# Mutating an antibody Fv against a DUF86 domain-containing protein

The surface this antibody covers is mostly helical, with a few loop residues alongside. It belongs to a DUF86 domain-containing protein from Bacteroidota, and it mixes isoleucines, aromatic rings and a proline with charged side chains, several of them lysines.

Target sequence: MADDIKKFLQDILTCVVSIDIHLQNKRDYNLYTSNITIQRTVERELEIIGEAMNRVLLLKPDIEISFARIIVDLRNKVIHAYDAVNNDSIWKIIIKDIPILKAEVEALLKK

Starting Fv: VH: QVQLQQSGAELSKPGASVKMSCKASGYTFTGYPMHWIKQRPGQGLEWIGYIQALFNYIEYNQNFKDKATLTADKSSSTAYMELSSLTSEDSAVYYCARLRIWEDYWGQGTTLTVSS VL: DIQLTQSPSSLAVSAGDNVTMSCKSSQSLVYSYTDVDYLAWYQQKPGQSPKLLIYWASTRASGVPDRFTGSGSGTDFTLTISRVQVEDLAIYYCHQDLIRDTFGGGTKLEIK

The predicted pose of the binder on its target:
Amino acid sequence: MADDIKKFLQDILTCVVSIDIHLQNKRDYNLYTSNITIQRTVERELEIIGEAMNRVLLLKPDIEISFARIIVDLRNKVIHAYDAVNNDSIWKIIIKDIPILKAEVEALLKK
Amino acid sequence: QVQLQQSGAELSKPGASVKMSCKASGYTFTGYPMHWIKQRPGQGLEWIGYIQALFNYIEYNQNFKDKATLTADKSSSTAYMELSSLTSEDSAVYYCARLRIWEDYWGQGTTLTVSS
Amino acid sequence: DIQLTQSPSSLAVSAGDNVTMSCKSSQSLVYSYTDVDYLAWYQQKPGQSPKLLIYWASTRASGVPDRFTGSGSGTDFTLTISRVQVEDLAIYYCHQDLIRDTFGGGTKLEIK
Repeated sequence: MADDIKKFLQDILTCVVSIDIHLQNKRDYNLYTSNITIQRTVERELEIIGEAMNRVLLLKPDIEISFARIIVDLRNKVIHAYDAVNNDSIWKIIIKDIPILKAEVEALLKK
Repeated sequence: QVQLQQSGAELSKPGASVKMSCKASGYTFTGYPMHWIKQRPGQGLEWIGYIQALFNYIEYNQNFKDKATLTADKSSSTAYMELSSLTSEDSAVYYCARLRIWEDYWGQGTTLTVSS
Repeated sequence: DIQLTQSPSSLAVSAGDNVTMSCKSSQSLVYSYTDVDYLAWYQQKPGQSPKLLIYWASTRASGVPDRFTGSGSGTDFTLTISRVQVEDLAIYYCHQDLIRDTFGGGTKLEIK
């Protein structure tokens, strides 16, 4: 695996761990929706994940990551949104999509 | 290959409880929520809820929050559903399923019969 | 919560006919980040588990024949089956997973 791809995949995992820390190692919807600092920080982590994923796709467009395009599209929406990002949509991604991404990136990094 | 193997048919009495299982193989169990769906004879599909085992995070259909309890055992890659205070209305086939956008995998279903 | 209403509840046609069935949602199913509808169609043949046919309103799942066509957007969706075959005998359900999960009541297709 190219060193640049490995670095970006590792950056993705670092951000996934950071999301867990910002969410206090819980998945509590009320905590997330009542705390704007957590919301902004999680949105920033998702933005970094999307940028790293975009860089991976530029280097290896056929990489086996199921939701890569969805993750990049999320980054684009977060960057350009002046309207509030929909918290329910972010929450769905955190519960359903991030665990799939984590599992697939971990598998790729094991070689 | 992804497989969901459900526990066998159940015959129960009104007022009892039953716990059925769904053993997953062929994928990272904690990567995907496990859904449960009810289907009474000759009737449509009713979504019960899902469990994301990675976080022990559970979403319920409001109609089932006092009827069903979803749990999972990460070490055995097995999801469970317990139904309490059984009535004849609980007689149905119950499916577990891994449902995500362009892919679906379904268990074979567990038939529950509640007879007086 | 989101309600899905399917019509008709049943229909009977001859092999070779074209059929359409409707699913209406109480709310828009468009996911704002991707601008696609989180509406799926499932087929359930007698005695079998359901099987995904269509996702994102109009994209066929792997292995699904091209005679199955999904269309519509927002709140109004249609499944079309062209040149219906005997093996298409099933109940068809629409499904949304934008806000929790909901199934429609189903449309039963019978072949004369």

Every structure and outcome here is a model prediction, and experiments might show otherwise. Binder residues carry H: for the heavy chain or L: for the light chain, while target residues have no prefix. Numbering runs sequentially along each chain, not by an antibody scheme. Each round tests a mutation on the incumbent, the best design so far.

## Round 1: L:Y33L

In CDR-L1, L:Tyr33 lies against Leu74, Lys77, Val85 and Ser89 and hydrogen-bonds to the backbone of Asn86. Does leucine here make a better binder?

Yes, it is predicted to, and L:Y33L is carried forward. Leucine gives up the hydrogen bond but keeps Leu74 and Ser89 and reaches Ile90 and Ile93, while L:Tyr31 gains contact with Lys92. A smaller side chain probably fits more easily against these helices.

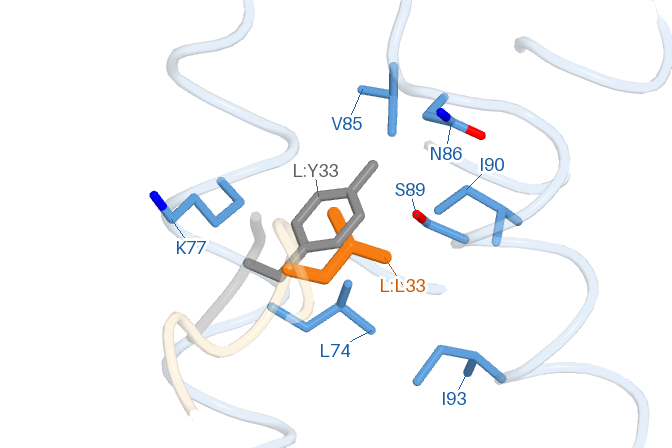
L:Y33L near Leu74, Ser89, Ile90 and Ile93, with the old side chain gray, the new one orange and target residues blue. In every panel, a dashed line is a polar contact in that particular model; the discussion ignores those that don't recur across predictions.

## Round 2: H:Y57L

In CDR-H2, H:Tyr57 rests on Trp91 and Ile95 and hydrogen-bonds to Trp91. What does the same swap to leucine do to the interaction here?

It loosens the modelled interaction greatly, so the incumbent stays. The variant cannot be placed reliably on the target, leaving no contacts to inspect. Losing tyrosine's polar group may be part of the cost.

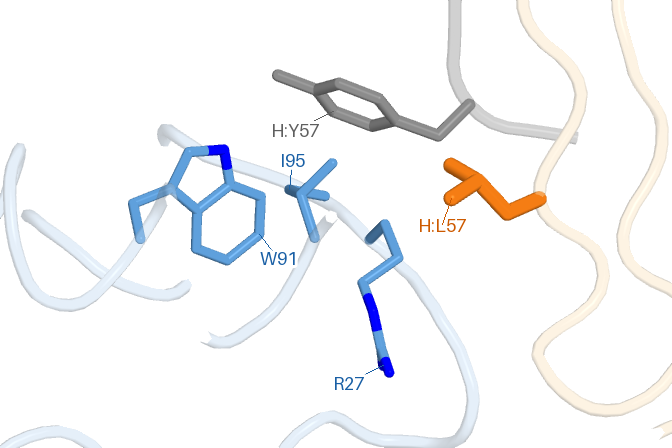
H:Y57L beside the target's Arg27, Trp91 and Ile95.

## Round 3: H:Y57M

Methionine offers a flexible chain where H:Tyr57 meets Trp91 and Ile95. Does it weaken or strengthen binding?

Predicted binding weakens sharply, and tyrosine is kept. Again no trustworthy complex emerges, which suggests that hydrophobic bulk alone does not satisfy this site.

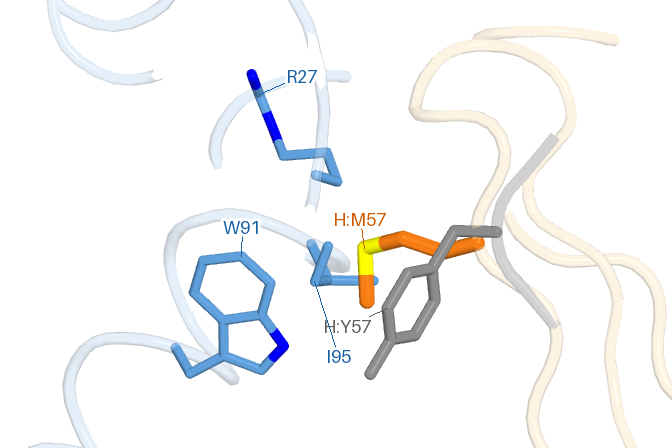
H:Y57M laid onto the earlier design's pose, with Arg27, Trp91 and Ile95.

## Round 4: L:L33T

Small, polar threonine replaces L:Leu33, which touches Leu74, Ser89, Ile90 and Ile93. True or false: this variant binds less tightly than the incumbent?

False; computed binding is roughly equal, and leucine stays. Threonine touches Val85 and hydrogen-bonds to Ser89. Elsewhere, L:Asp97 gains a salt bridge to Lys92, and L:Tyr31 loses its hydrogen bond to the Ser89 backbone. The polar gains seem to balance the losses.

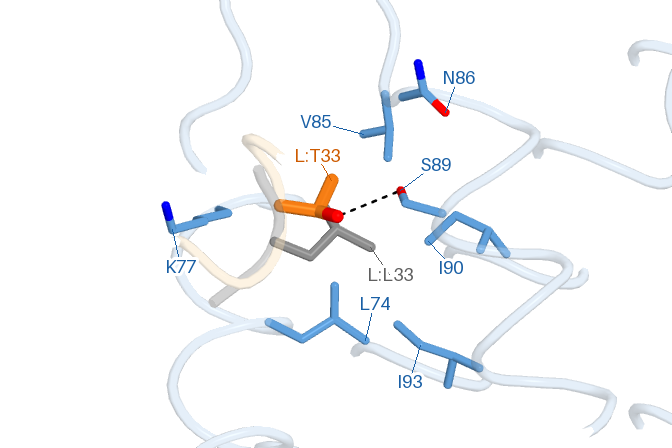
L:L33T among Leu74, Val85, Ser89, Ile90 and Ile93.

## Round 5: H:Y57N

Asparagine puts a short amide in place of the H:Tyr57 ring on Trp91 and Ile95. Is complex formation favored or disfavored?

Neither, by prediction, so the incumbent stands. Asparagine touches Arg27 and Ile95. H:Phe55 leaves Ile95 for Asn25 and Lys26, H:Arg100 gains a hydrogen bond to Ser66, and H:Leu54 and H:Trp102 lose Pro99 and Phe67, respectively. A neutral polar side chain may suit this position, although the bond to Trp91 is gone and the wider rearrangement could be compensating.

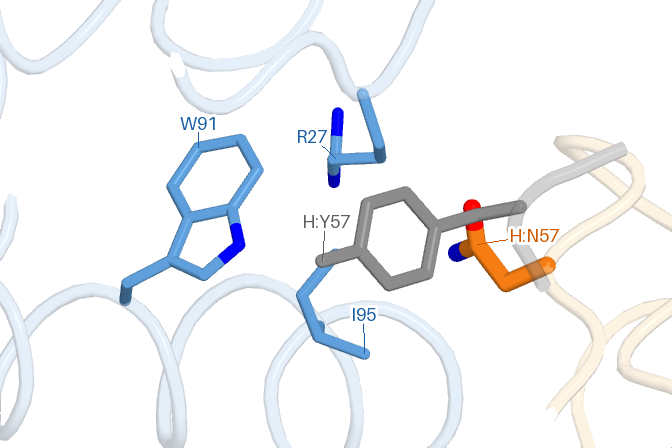
H:Y57N shown with Arg27, Trp91 and Ile95.

## Round 6: H:Q52Y

H:Gln52, also in CDR-H2, sits against Ile95 and Pro99. Is the tyrosine version a better binder than the incumbent?

No, it is predicted to be far poorer and is dropped. Its position on the target is uncertain, but a plausible reason is that the rigid ring needs more room than glutamine occupies.

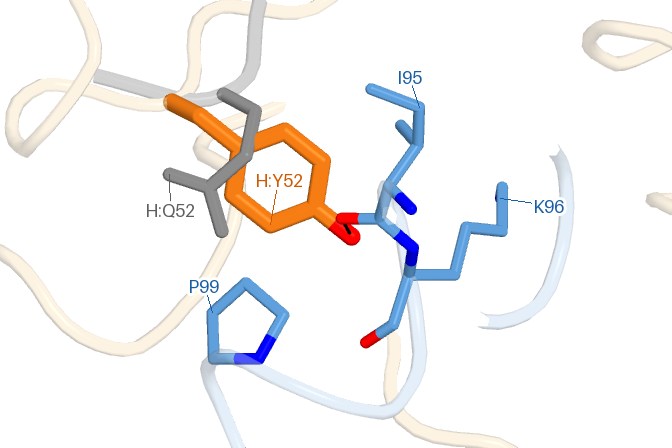
H:Q52Y next to Ile95, Lys96 and Pro99.

## Round 7: H:F55M

The ring of H:Phe55 in CDR-H2 spans Arg27, Ile95 and Pro99. What does methionine do to the interaction?

The computed interaction becomes much looser, and phenylalanine remains. Methionine touches Asn25 and Arg27 but leaves Ile95 and Pro99. H:Tyr57 loses its hydrogen bond to Trp91, and H:Arg100 and H:Ile101 come off Phe67. A new hydrogen bond from H:Tyr32 to Glu104 apparently cannot repay a disturbance that reaches into CDR-H3.

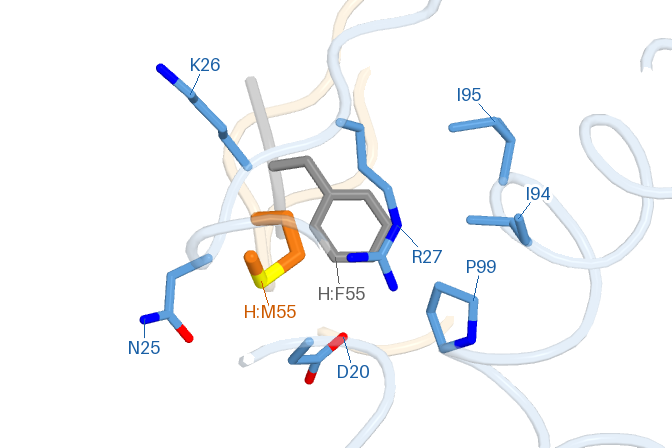
H:F55M with Asn25, Arg27, Ile95 and Pro99.

## Round 8: H:F55E

Glutamate brings a negative charge to where H:Phe55 meets Arg27, Ile95 and Pro99. Does binding weaken or strengthen?

It is expected to weaken severely, and the mutation is discarded. No dependable binding geometry is found. Although Arg27 offers an opposite charge, a carboxylate may be costly beside nonpolar Ile95 and Pro99, with Asp20 also nearby.

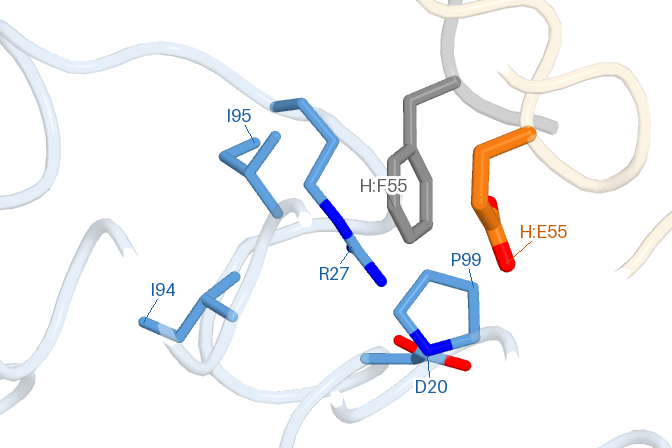
H:F55E amid Asp20, Arg27, Ile95 and Pro99.

## Round 9: H:Y57V

Short, branched valine replaces H:Tyr57, the partner of Trp91 and Ile95. True or false: the variant binds less tightly?

True, much less tightly in the prediction, so tyrosine stays. Valine touches Arg27 and Ile95. H:Phe55 trades Ile95 and Pro99 for Asp20 and Asn25, and H:Leu54 loses Pro99, though L:Asp97 gains a salt bridge to Lys96. Valine has the same partners as the tolerated asparagine, so the difference may lie in polarity or in how the neighbors shift.

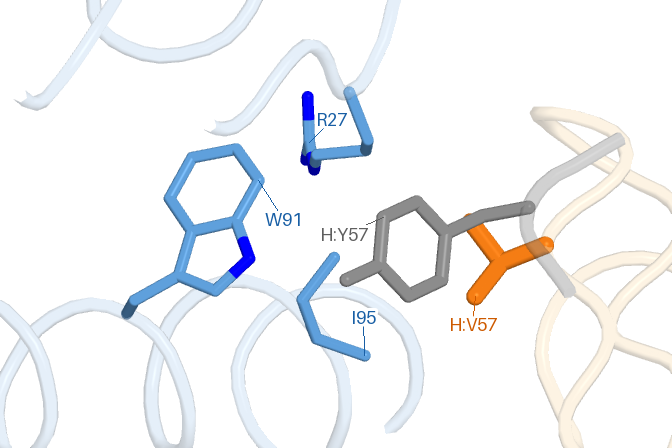
H:Y57V alongside Arg27, Trp91 and Ile95.

## Round 10: H:F55Y

Tyrosine adds a hydroxyl to the H:Phe55 ring that covers Arg27, Ile95 and Pro99. Does that favor or disfavor complex formation?

The model favors it, and H:F55Y joins the incumbent. The ring keeps its partners, and the residue now hydrogen-bonds to Arg27. The benefit likely comes from adding a polar contact without sacrificing packing.

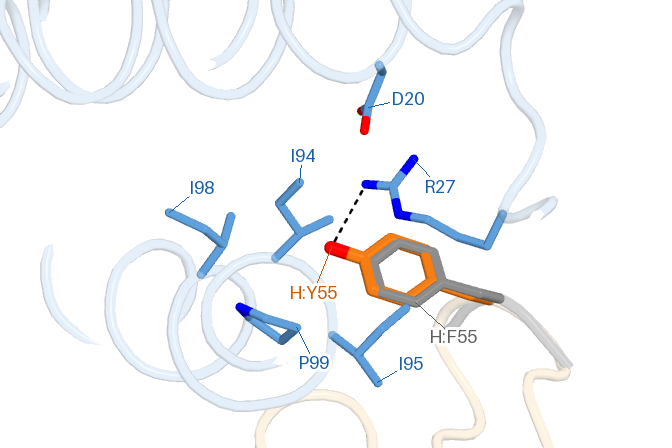
H:F55Y in the neighborhood of Arg27, Ile95 and Pro99.

## Round 11: L:D35N

L:Asp35 in CDR-L1 forms a salt bridge with Lys77. Does asparagine, similar in shape but neutral, give a better binder?

No, it gives a poorer predicted binder, and aspartate is retained. Asparagine only grazes Lys77, and L:Leu33 loses contact with Ile90. Because the shape changes so little, the missing charge is the likely cause.

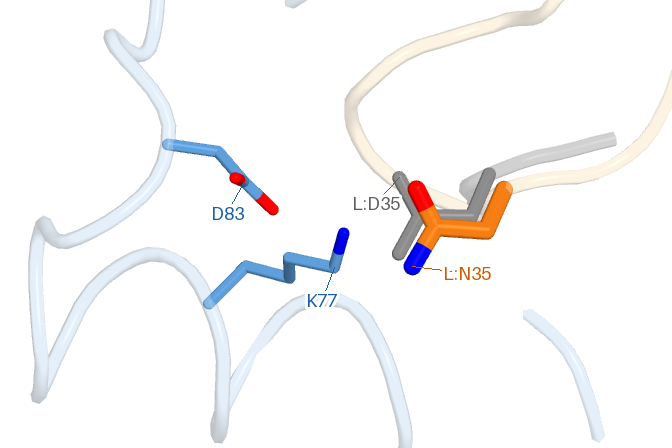
L:D35N with the target's Lys77 and Asp83.

## Round 12: H:G31A

H:Gly31 in CDR-H1 makes a backbone-to-backbone hydrogen bond with Ile100. What does alanine's added methyl group do to the interaction?

It tightens the modelled interaction, and H:G31A is adopted. Alanine only brushes Lys96, Pro99, Ile100 and Ala103, so contacts explain little. Replacing flexible glycine may steady the loop.

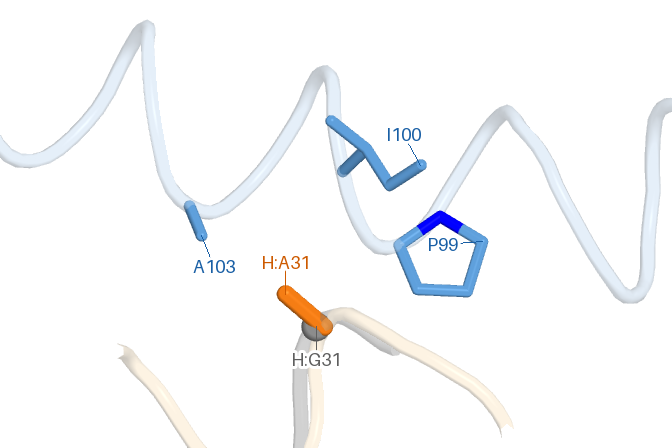
H:G31A by Pro99, Ile100 and Ala103.

## Round 13: L:T34E

L:Thr34 in CDR-L1 makes only glancing contact with Ile70. Does glutamate weaken or strengthen binding?

Neither; predicted binding is steady, and threonine stays. The longer side chain settles against Ile70, but L:Tyr31 loses Lys92 and L:Ser32 loses its hydrogen bond to Ser89. These changes appear to cancel.

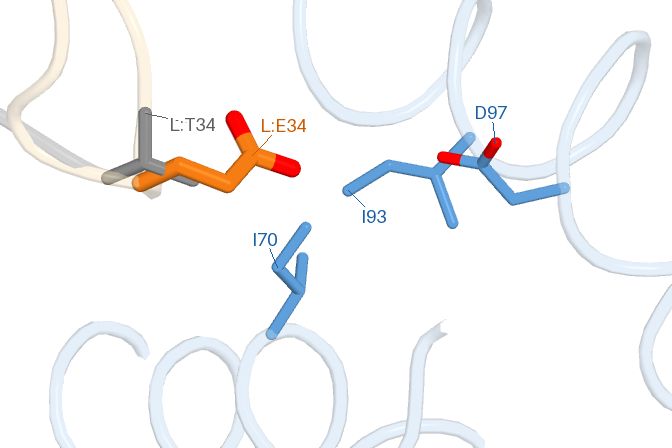
L:T34E together with Ile70, Ile93 and the target's Asp97.

## Round 14: H:Y57E

Glutamate replaces H:Tyr57, which bonds to Trp91 and leans on Ile95. True or false: this variant binds less tightly than the incumbent?

True, by a wide computed margin, and it is set aside. No reliable complex is available to explain why. Given asparagine's result, the site may accept polarity but not a negative charge.

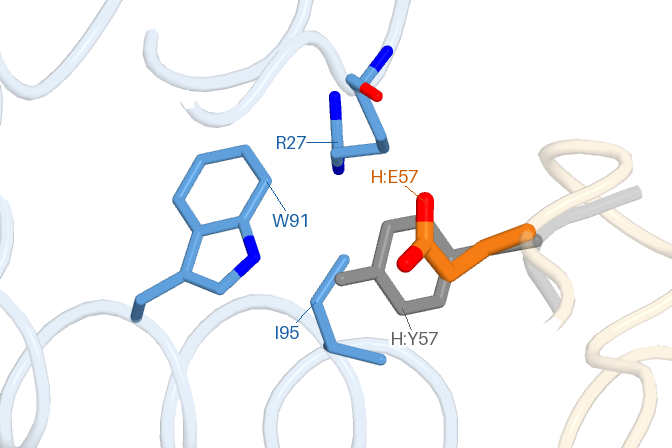
H:Y57E viewed with Arg27, Trp91 and Ile95.

## Round 15: H:A31D

H:Ala31 lightly touches Lys96, Pro99, Ile100 and Ala103. Is complex formation favored or disfavored by aspartate?

Neither, as modelled, and alanine is kept. Aspartate skims Pro99, Ile100 and Ala103, while H:Thr28 loses Ala103. In CDR-H3, H:Ile101 and H:Trp102 leave Phe67 for Ile70 and Arg69, respectively, and H:Arg100 hydrogen-bonds to Ser66. The tie fits the idea that replacing glycine matters more than which small side chain does it.

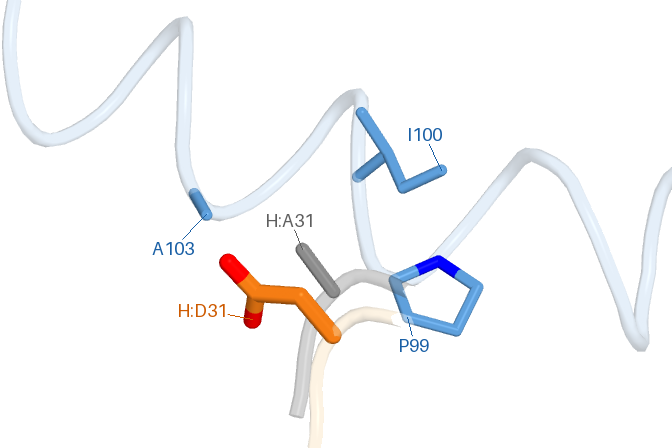
H:A31D near Pro99, Ile100 and Ala103.

## Round 16: H:Y55K

H:Tyr55 covers Arg27, Ile95 and Pro99 and hydrogen-bonds to Arg27. Would lysine make a better binder?

No, the two are predicted to be on par, and tyrosine remains. Lysine retains only contact with the like-charged Arg27, so the contacts do not explain the tie. Despite the results for methionine and glutamate, a ring is apparently not essential here.

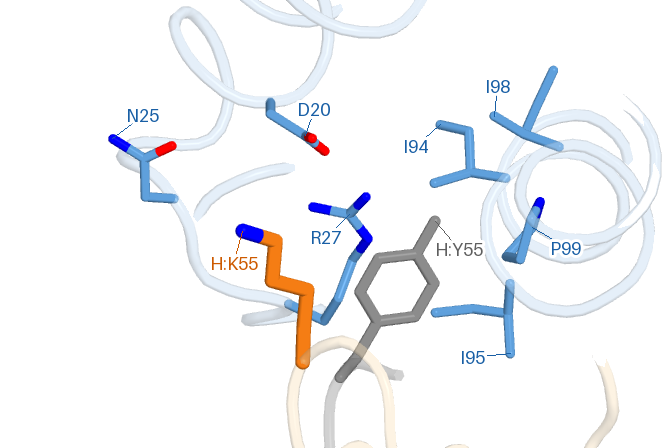
H:Y55K among Asp20, Asn25, Arg27, Ile95 and Pro99.

## Round 17: L:S32D

L:Ser32 in CDR-L1 hydrogen-bonds to Ser89. What does aspartate do to the interaction?

It is predicted to tighten it, and L:S32D is carried forward. Aspartate also bonds to Ser89, so no new partner accounts for the gain. A carboxylate may accept that hydrogen bond more effectively, or complement the lysines on this face.

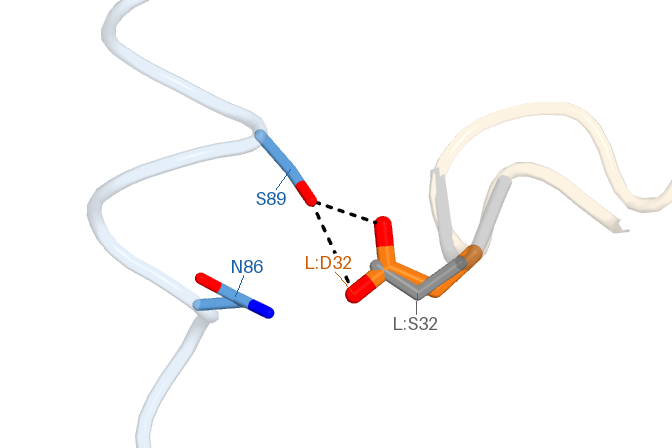
L:S32D beside Asn86 and Ser89.

## The resulting design: H:G31A/H:F55Y/L:S32D/L:Y33L

The best design overall carries these four mutations. It is predicted to bind far better than the starting Fv, and its interface is modelled with confidence.

Final Fv: VH: QVQLQQSGAELSKPGASVKMSCKASGYTFTAYPMHWIKQRPGQGLEWIGYIQALYNYIEYNQNFKDKATLTADKSSSTAYMELSSLTSEDSAVYYCARLRIWEDYWGQGTTLTVSS VL: DIQLTQSPSSLAVSAGDNVTMSCKSSQSLVYDLTDVDYLAWYQQKPGQSPKLLIYWASTRASGVPDRFTGSGSGTDFTLTISRVQVEDLAIYYCHQDLIRDTFGGGTKLEIK

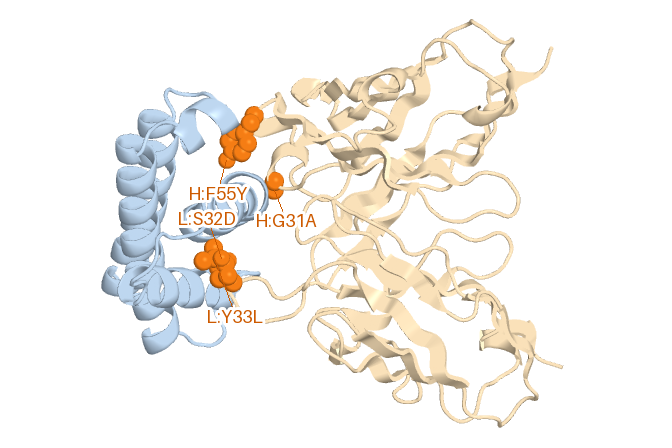
The whole final complex, with the target pale blue, the binder pale orange and side chains that differ from the start as orange spheres.

## What does this target want from a binder?

The predictions favor CDR-H2 lying across Arg27, Trp91, Ile95 and Pro99, with tyrosines at H:55 and H:57 supplying both packing and hydrogen bonds. Lysine at H:55 and asparagine at H:57 are tolerated. Strongly disfavored are methionine or glutamate at either position, leucine or valine at H:57, and tyrosine in place of H:Gln52.

In CDR-L1, they favor leucine or threonine over tyrosine at L:33, aspartate at L:32 facing Ser89, and aspartate at L:35, whose charge toward Lys77 is best preserved. Glutamate at L:34 brings no net gain. In CDR-H1, alanine at H:31 is preferred to glycine, and aspartate does about as well.

The modelled interface also rests on positions these rounds leave untested. CDR-H3 covers Phe67, H:Arg100 pairs with the target's Asp97, L:Asp101 pairs with Lys96, and L:Tyr31 lies along Ser89, Lys92 and Ile93. Overall, the predictions favor acidic and compact side chains at L:32, L:33 and L:35, and caution with any change to CDR-H2.